# Fitting a nanobody to a TfoX/Sxy family protein

The surface this nanobody covers is made of strands and the loops that join them. It belongs to a bacterial TfoX/Sxy family protein, and it mixes aromatic and other oily side chains with charged residues and exposed backbone.

The target's sequence: MNDLLAGLPALTHRRMFGAYGLYSAGRFFAIIDDGTLYLKADEALKEEFKEAGSIVFSYPMKDGEVATLNYWSLPEEALEDHELAKVWALKSIAIANPPKKR

The starting nanobody: QVQLVESGGGVVQPGRSLRLSCAASGSVSEIDIIGWYRQAPGKQRELVASILIWDDSINYADSVKGRFTISRDNSKNTMYLQMNSLKPEDTAVYYCYAVIPSPSGRPSEGAYNYWGQGTQVTVSS

This is the structural model for those sequences.
Amino acid sequence: MNDLLAGLPALTHRRMFGAYGLYSAGRFFAIIDDGTLYLKADEALKEEFKEAGSIVFSYPMKDGEVATLNYWSLPEEALEDHELAKVWALKSIAIANPPKKR
Amino acid sequence: QVQLVESGGGVVQPGRSLRLSCAASGSVSEIDIIGWYRQAPGKQRELVASILIWDDSINYADSVKGRFTISRDNSKNTMYLQMNSLKPEDTAVYYCYAVIPSPSGRPSEGAYNYWGQGTQVTVSS
């Protein structure tokens, strides 16, 4: 994962319960859960992810319900292509919320 | 284990406003998602609005965009739903809702959902 996203500005991470979140210059733009990278989307970007075959992040619930978030798996073609992975990541960074005050 | 308590429901005329509140207590620091669902008679429960705690992003159902606003006050562990320009189709029981990942696993391995008892909103002339 670090190699795939190398070169993003000020890349950092935060450990989350069972997973971790990724920041670029304080902007939360991605999560890694069970080895899969999911990138933040907005209404327009999610359509690009869908066309690329990405899967939306979801919480499987104990009662059989599923909750989804607007985070989409890195397209499979980008898993072996550092430059394409950066293109997708930068799109998500661009729509991410600004950094919170400390 | 969180407890969610809704308030603010009632009967109003079309075009009017209501503000719902949801007070959260217990393990509130573990919440990943908090929000509102609603269920009209004979319909499936549907998402109205939610906040992802990770990045403070907000999601609205298309049917309420521009009319409803979700917000929270962390100092009071309270979430709000401001409902403007109410329509008869907004009539439903509104539930406060929270998602907490299971203690032993990652979010993708399972999560717990917690619900309030619900508050009735009725929009009729």
């Amino acid at each position: 994962m670090n190699d795939l996203l190398a070169g993003l500005p000020a890349l950092t991470h935060r450990r989350m319960f069972g997973a971790y979140g990724l920041y670029s210059a304080g902007r939360f733009f991605a999560i890694i859960d069970d080895g899969t990278l999911y990138l933040k989307a907005d209404e327009a970007l999610k359509e690009e992810f869908k066309e690329a075959g990405s899967i939306v992040f979801s919480y499987p619930m104990k009662d059989g319900e599923v909750a989804t978030l607007n985070y989409w798996s890195l397209p499979e073609e980008a898993l072996e292509d550092h430059e394409l992975a950066k293109v997708w990541a930068l799109k998500s960074i661009a729509i991410a919320n600004p950094p919170k005050k400390r | 284990q969180v407890q969610l308590v809704e308030s603010g429901g009632g009967v109003v005329q079309p075009g009017r406003s209501l503000r719902l509140s949801c007070a959260a207590s217990g393990s509130v620091s573990e919440i990943d998602i908090i929000g509102w669902y609603r269920q009209a008679p004979g319909k499936q429960r549907e998402l109205v609005a939610s906040i992802l705690i990770w990045d403070d992003s907000i999601n609205y159902a298309d049917s309420v965009k521009g009319r409803f606003t979700i917000s929270r006050d962390n100092s009071k562990n309270t979430m709000y739903l401001q409902m403007n320009s109410l329509k008869p189709e907004d009539t439903a029981v509104y539930y406060c809702y929270a998602v907490i990942p299971s203690p032993s696993g990652r979010p993708s391995e399972g999560a717990y959902n917690y619900w309030g008892q619900g508050t009735q909103v009725t929009v009729s002339s």

Residues are numbered sequentially along each chain, not by an antibody scheme. All structures here are models, and their effects on binding are estimates that no experiment has tested. Each mutant is made from, and compared with, the best design so far, which we call the baseline. Every change is in the nanobody.

## CDR1 and the target's Y59

With D32→F, the nanobody is predicted to bind more tightly. The aspartate lies against the target's Y59 and hydrogen-bonds to it, while phenylalanine keeps the contact without the bond. Elsewhere, the binder's E30 reaches the target's F17 and its S108 reaches F57, though its W54 leaves F57 and Y59 and its P107 leaves Y59. An aromatic ring probably suits this oily neighborhood better than a charge does. F32 joins the baseline.

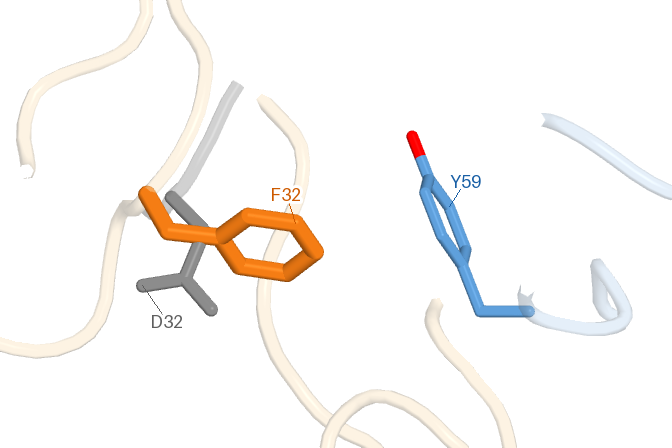
D32→F beside the target's Y59, with the old side chain in gray, the new one in orange and the target's residues in blue. Dashes in these pictures mark polar contacts in a single prediction; a bond that most other predictions lack is treated as absent in the text.

## Along CDR3

S108→G leaves predicted binding about where it was. Serine hydrogen-bonds to the target's D33 through both side chain and backbone and touches F57, whereas glycine makes no lasting contact. The binder's R106 and P107 lose contacts too. The model does not reveal why these losses cost so little, and S108 stays.

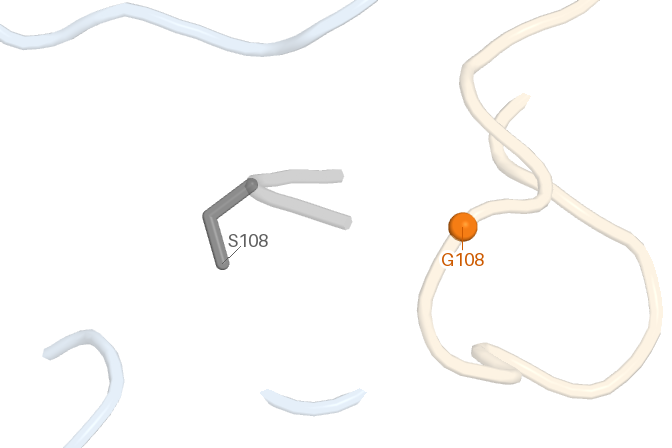
S108→G, with the old binder laid onto the new pose and no target residue close enough to draw.

The A111→L mutant is predicted to bind more weakly. Alanine rests against the target's Y59, and its backbone pairs with that of P60 and K62, much as neighboring strands do. With leucine, the model cannot place the nanobody reliably. A bulky, greasy side chain may disturb that pairing, but there are no trustworthy new contacts to check.

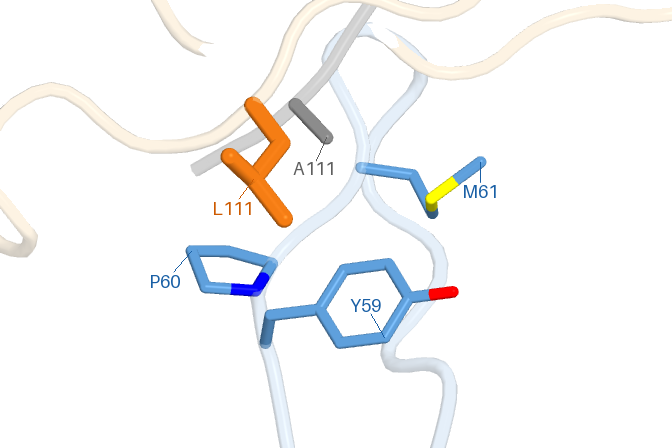
A111→L near the target's Y59, P60 and M61.

G105→Q makes no clear difference to predicted binding. Glycine only grazes the target's F17 and G18, and glutamine finds no steady partner. The binder's R106 and P107 again lose contacts, while its A111 gains one with the target's M61. The baseline keeps its glycine.

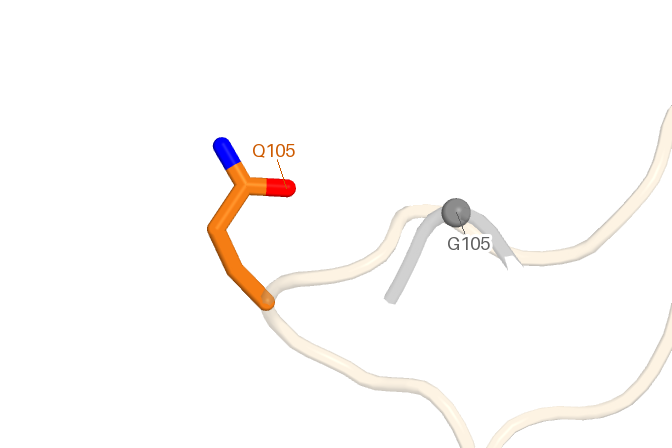
G105→Q, with the old binder laid onto the new pose and no target residue within drawing range.

## CDR2 and its partner loops

After D56→R, the design is predicted to bind more tightly. The aspartate forms a salt bridge with the target's K100, so reversing its charge might look costly. Yet arginine still lies along K100 and also hydrogen-bonds to the backbone of P98. The binder's R72 is no longer close to the like-charged K100, and its R106 gains a salt bridge with the target's D33. Arginine's long reach and these rearrangements may together outweigh the lost pair. R56 is carried forward.

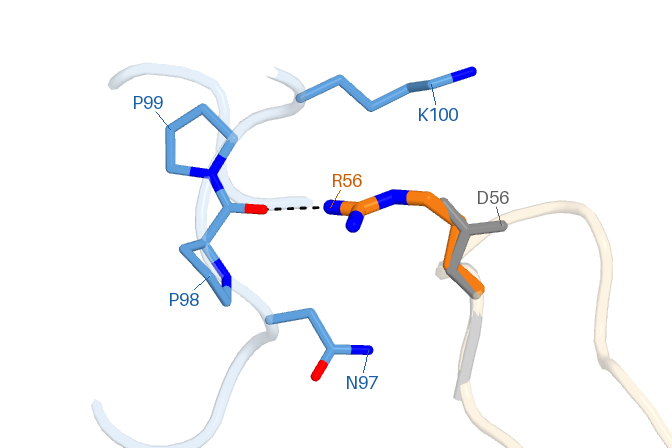
D56→R alongside the target's N97, P98, P99 and K100.

L52→F/E109→L/N113→R is also predicted to bind more tightly. In CDR2, leucine touches the target's L69, while the broader phenylalanine covers I31 and Y71 as well. In CDR3, position 109 just brushes the target's P60 both before and after. R113 keeps asparagine's contact with the target's M61 and adds salt bridges to D63 and E65, though the binder's S108 loses its backbone bond to the target's D33. Fuller packing and complementary charge are both plausible reasons, but the credit cannot be divided. All three changes enter the baseline.

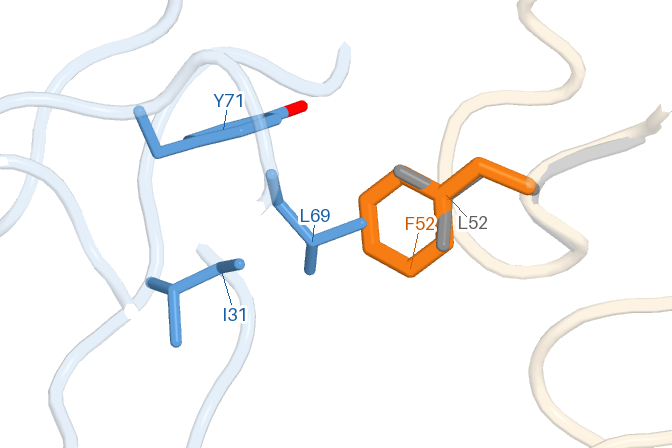
L52→F with the target's I31, L69 and Y71.

E30→P/D55→V/Y112→F is predicted to bind far more weakly. In the baseline, E30 touches the target's F17 and Y112 touches its K62. D55 nestles against the target's F28 and Y71, forms a salt bridge with K40, and hydrogen-bonds to Y71 and, through a backbone bond, to N97. The mutant yields no dependable arrangement of the complex, and this comparison alone cannot single out a cause.

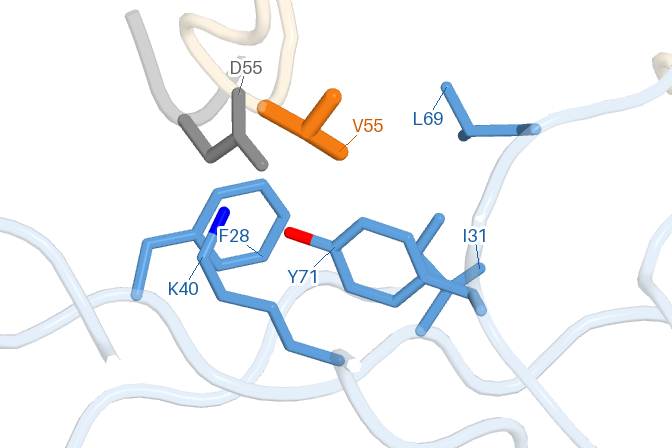
D55→V among the target's F28, I31, K40, L69 and Y71.

Back in CDR1, F32→I is predicted to bind more weakly. Isoleucine touches the target's F17 in place of Y59, and the binder's A111 picks up the target's M61. Being hydrophobic is apparently not enough here: phenylalanine's flat ring may fit against Y59 in a way that a branched chain cannot.

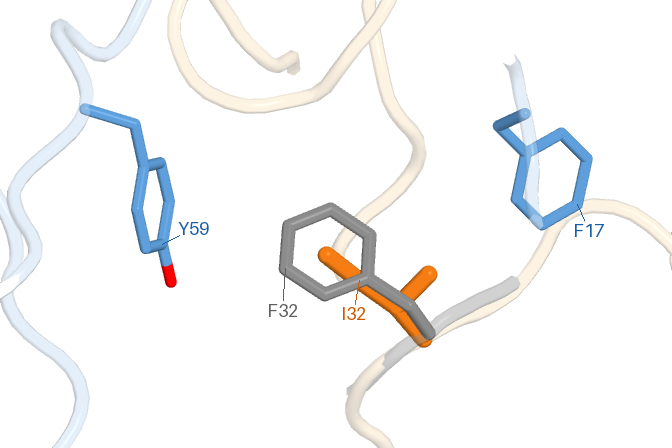
F32→I near the target's F17 and Y59.

On its own, D55→V gives a nanobody predicted to bind far more weakly. Again the model finds no reliable placement. Valine can neither pair with the target's K40 nor accept a hydrogen bond from Y71. This change is enough to account for the earlier triple mutant's drop, which leaves the effects of E30→P and Y112→F unknown.

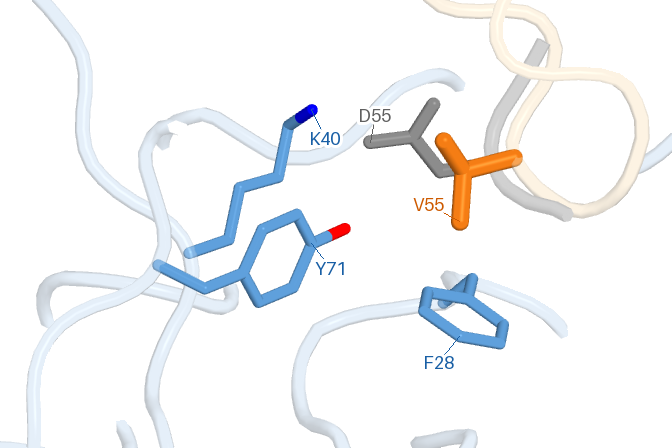
D55→V, laid onto the earlier design's pose, with the target's F28, K40 and Y71.

Swapping in isoleucine, D55→I, is likewise predicted to weaken binding greatly, and the complex is just as uncertain. Extra hydrocarbon does not make up for the carboxylate, even next to the target's aromatic F28 and Y71. The likely lesson is that this spot needs a partner for the lysine's charge and the tyrosine's hydroxyl. D55 stays.

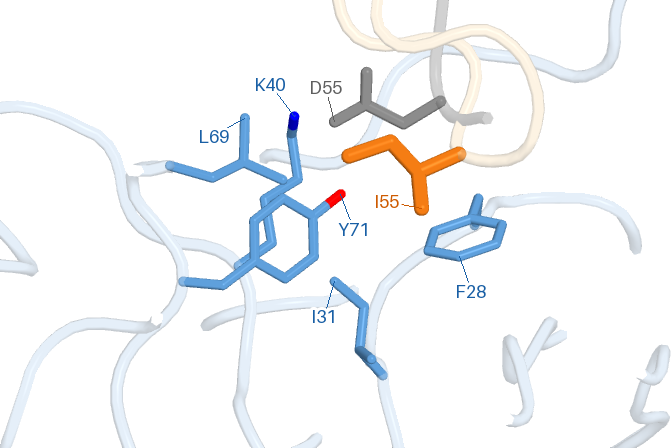
D55→I surrounded by the target's F28, I31, K40, L69 and Y71.

## CDR3 and the patch around the target's G18

The R106→Y mutant is predicted to bind more tightly. Arginine lies across the target's G18, D33 and D34, forming salt bridges with the aspartates. Tyrosine gives up those bridges but covers the same residues plus A19. The binder's G105 now pairs backbone to backbone with G18, its S108 regains the backbone bond to D33, and its V99 takes over from A111 against the target's Y59. Close coverage seems to matter more than charge on this patch, and Y106 goes into the baseline.

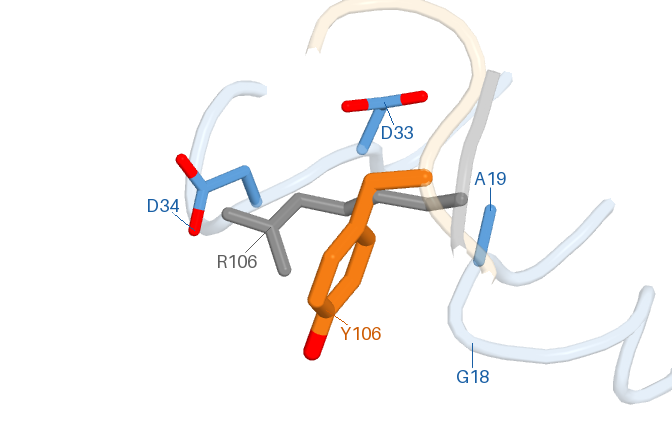
R106→Y over the target's G18, A19, D33 and D34.

With A111→N, predicted binding is essentially unchanged. Asparagine preserves the backbone pairing with the target's P60 and K62 and adds a side-chain hydrogen bond to the P60 backbone. The binder's I33 gains the target's Y59, while its V99 and L109 lose M61 and D34, respectively. Set beside leucine, this suggests that the position tolerates a side chain that leaves the pairing intact. Alanine remains.

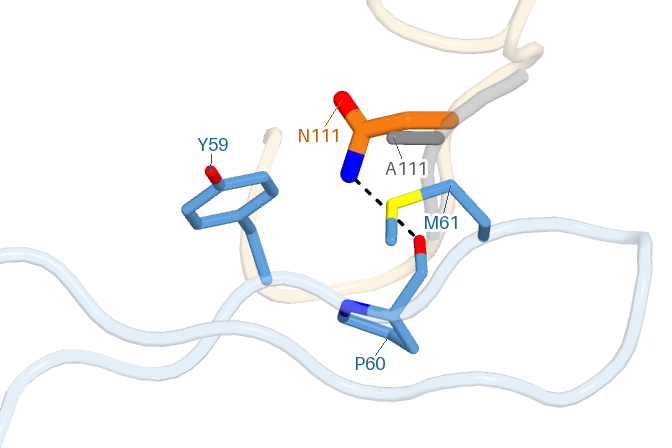
A111→N beside the target's Y59, P60 and M61.

F32→W/F52→I/G105→D, spanning all three CDRs, is predicted to bind far more weakly. W32 has no stable contact where phenylalanine met the target's Y59. I52 keeps the target's L69 but loses I31 and Y71, and D105 only skims G18, without glycine's backbone bond. The whole nanobody shifts, with its W54 trading the target's F17 for L69 and Y71, and its Y106 leaving G18. Any of the three changes could contribute.

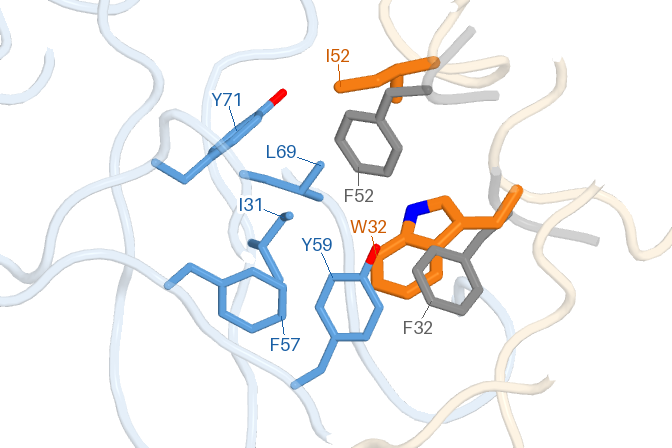
F52→I and F32→W with the target's I31, F57, Y59, L69 and Y71.

Y106→L is predicted to bind about as tightly as the baseline. Leucine covers the same target residues, G18, A19, D33 and D34, although the binder's L109 slips off D34. Neither the ring nor its hydroxyl appears essential. With no gain, tyrosine is retained.

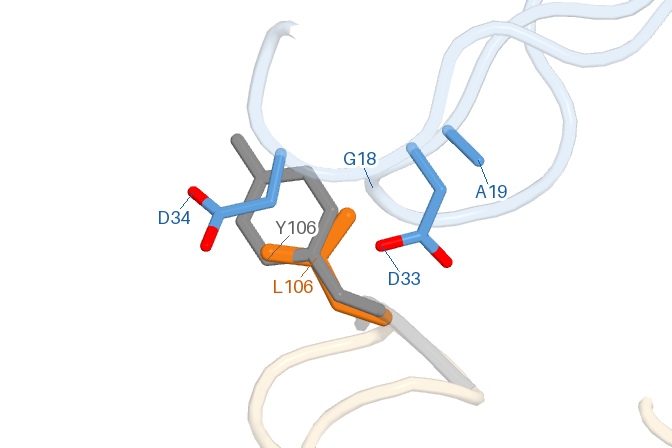
Y106→L against the target's G18, A19, D33 and D34.

For G105→I/Y106→F, the prediction is weaker binding. Neither new residue holds a contact, so both the backbone bond to the target's G18 and tyrosine's coverage of the patch disappear. The binder's S108 also loses its bonds to the target's D33. Since leucine manages without a hydroxyl at 106, a branched residue at 105 may be distorting the loop, but the two changes are not tested separately.

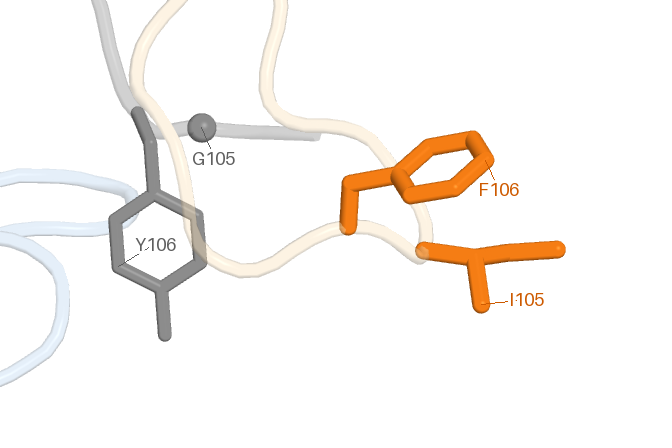
Y106→F and G105→I, with the old binder laid onto the new pose and no target residue near enough to show.

Y106→N yields a design predicted to bind more weakly. Asparagine touches only the target's G18, giving up A19, D33 and D34, and new contacts from the binder's I33 to the target's Y59 and L69 do not compensate. Taken with tyrosine and leucine, this suggests that the patch favors nonpolar bulk that can span it.

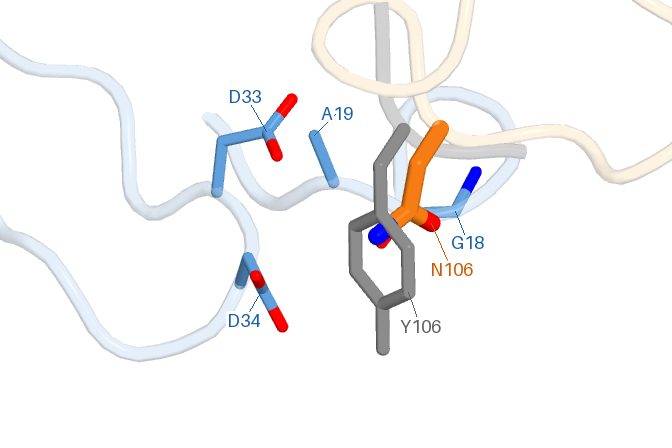
Y106→N near the target's G18, A19, D33 and D34.

## The target's aromatic cluster

In CDR1, I33→S is predicted to bind more weakly. Isoleucine makes only glancing contact with the target's Y59 and L69, and serine just grazes Y59, which the binder's A111 now touches. Such small differences hardly explain the result. A nonpolar side chain here might help hold the loop in shape.

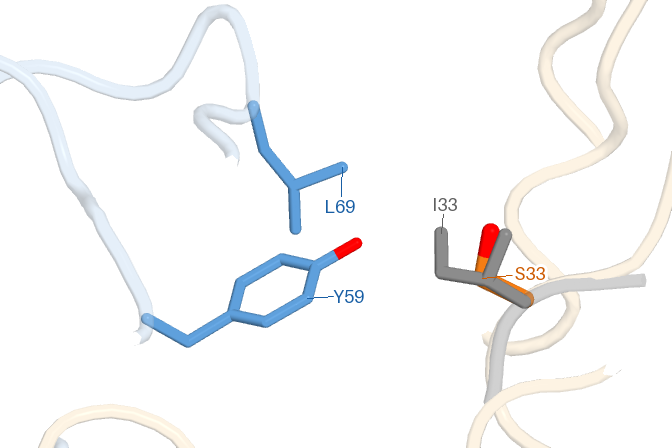
I33→S by the target's Y59 and L69.

The E30→Y/I33→V mutant is predicted to bind more tightly. Tyrosine replaces glutamate against the target's F17, and valine stays at the fringe of Y59 and L69. The bigger difference is at the binder's F32, which now also reaches the target's M16, F17 and L69. Meanwhile, the binder's W54 leaves F17 and I31, and its L109 leaves D34. The pair may let F32 settle deeper, though neither change can be credited alone. Both are carried forward.

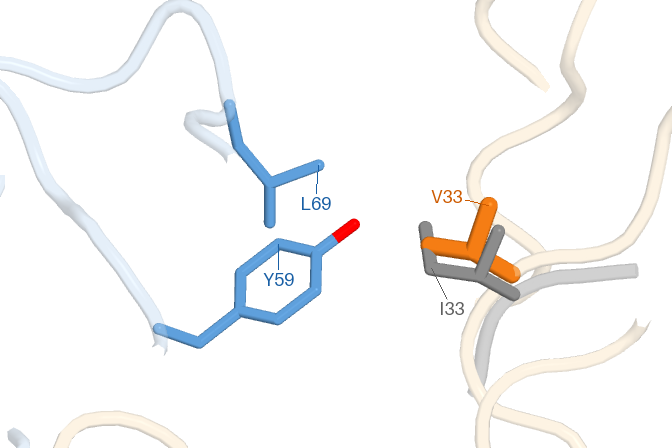
I33→V close to the target's Y59 and L69.

With P107→A in CDR3, the nanobody is predicted to bind more weakly. Proline rests against the target's F17, whereas alanine makes a backbone hydrogen bond to D33 instead. The binder's W54 recovers the target's I31, but F32 loses its new contacts with M16, F17 and L69. Proline's rigid ring may support the packing around F17, and it stays.

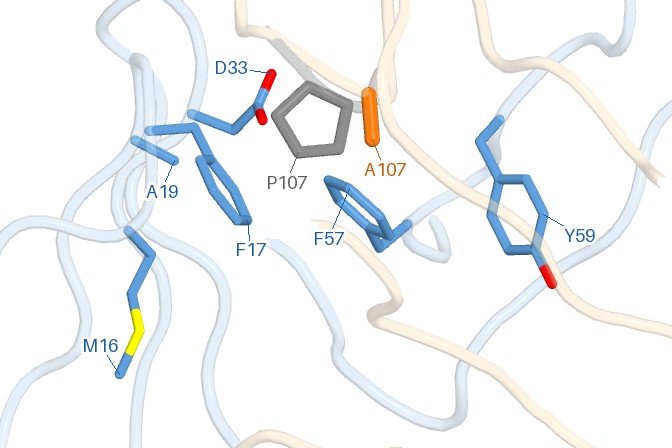
P107→A amid the target's M16, F17, A19, D33, F57 and Y59.

## What this surface wants

The best design overall is the E30→Y/I33→V mutant, which differs from the start by E30→Y/D32→F/I33→V/L52→F/D56→R/R106→Y/E109→L/N113→R. It is predicted to bind far more tightly than the starting nanobody, and its interface is modeled with confidence.

Its sequence: QVQLVESGGGVVQPGRSLRLSCAASGSVSYIFVIGWYRQAPGKQRELVASIFIWDRSINYADSVKGRFTISRDNSKNTMYLQMNSLKPEDTAVYYCYAVIPSPSGYPSLGAYRYWGQGTQVTVSS

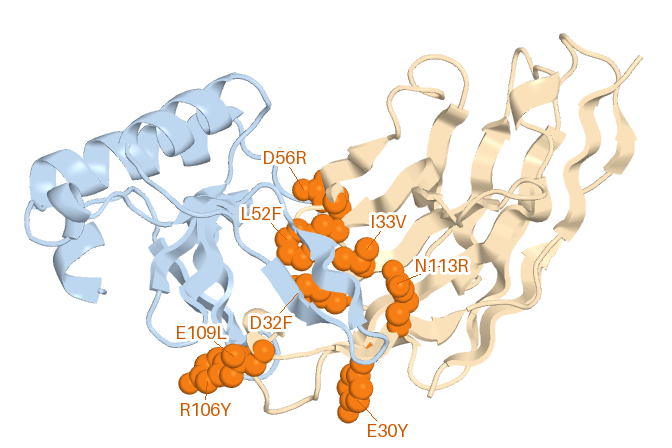
The whole final complex, with the target in pale blue, the binder in pale orange and the side chains that differ from the start as orange spheres.

The predictions favor aromatic coverage of the target's oily surface. The binder's F32 sits among M16, F17, F57, Y59 and L69, while F52 and W54 between them cover M16, F28, I31, L69 and Y71. The binder's Y30 and P107 flank F17. At position 106, tyrosine or leucine suits the target's G18, A19, D33 and D34.

Charge is favored at particular spots. The clearest is the binder's D55, paired with the target's K40 and Y71. Arginine at 56 reaches the backbone of the target's P98, and arginine at 113 complements D63 and E65, although R113, like F52 and Y30, arrived together with other changes. CDR3 also grips the target's backbone, with G105 bonding to G18 and alanine or asparagine at 111 bonding to P60 and K62.

Above all, the models argue against valine or isoleucine at binder position 55. They also disfavor aspartate or isoleucine at 32, serine at 33, asparagine at 106, alanine at 107 and leucine at 111. Hydrogen bonds and salt bridges elsewhere can be traded for a closer fit, but the predictions favor keeping those made by D55.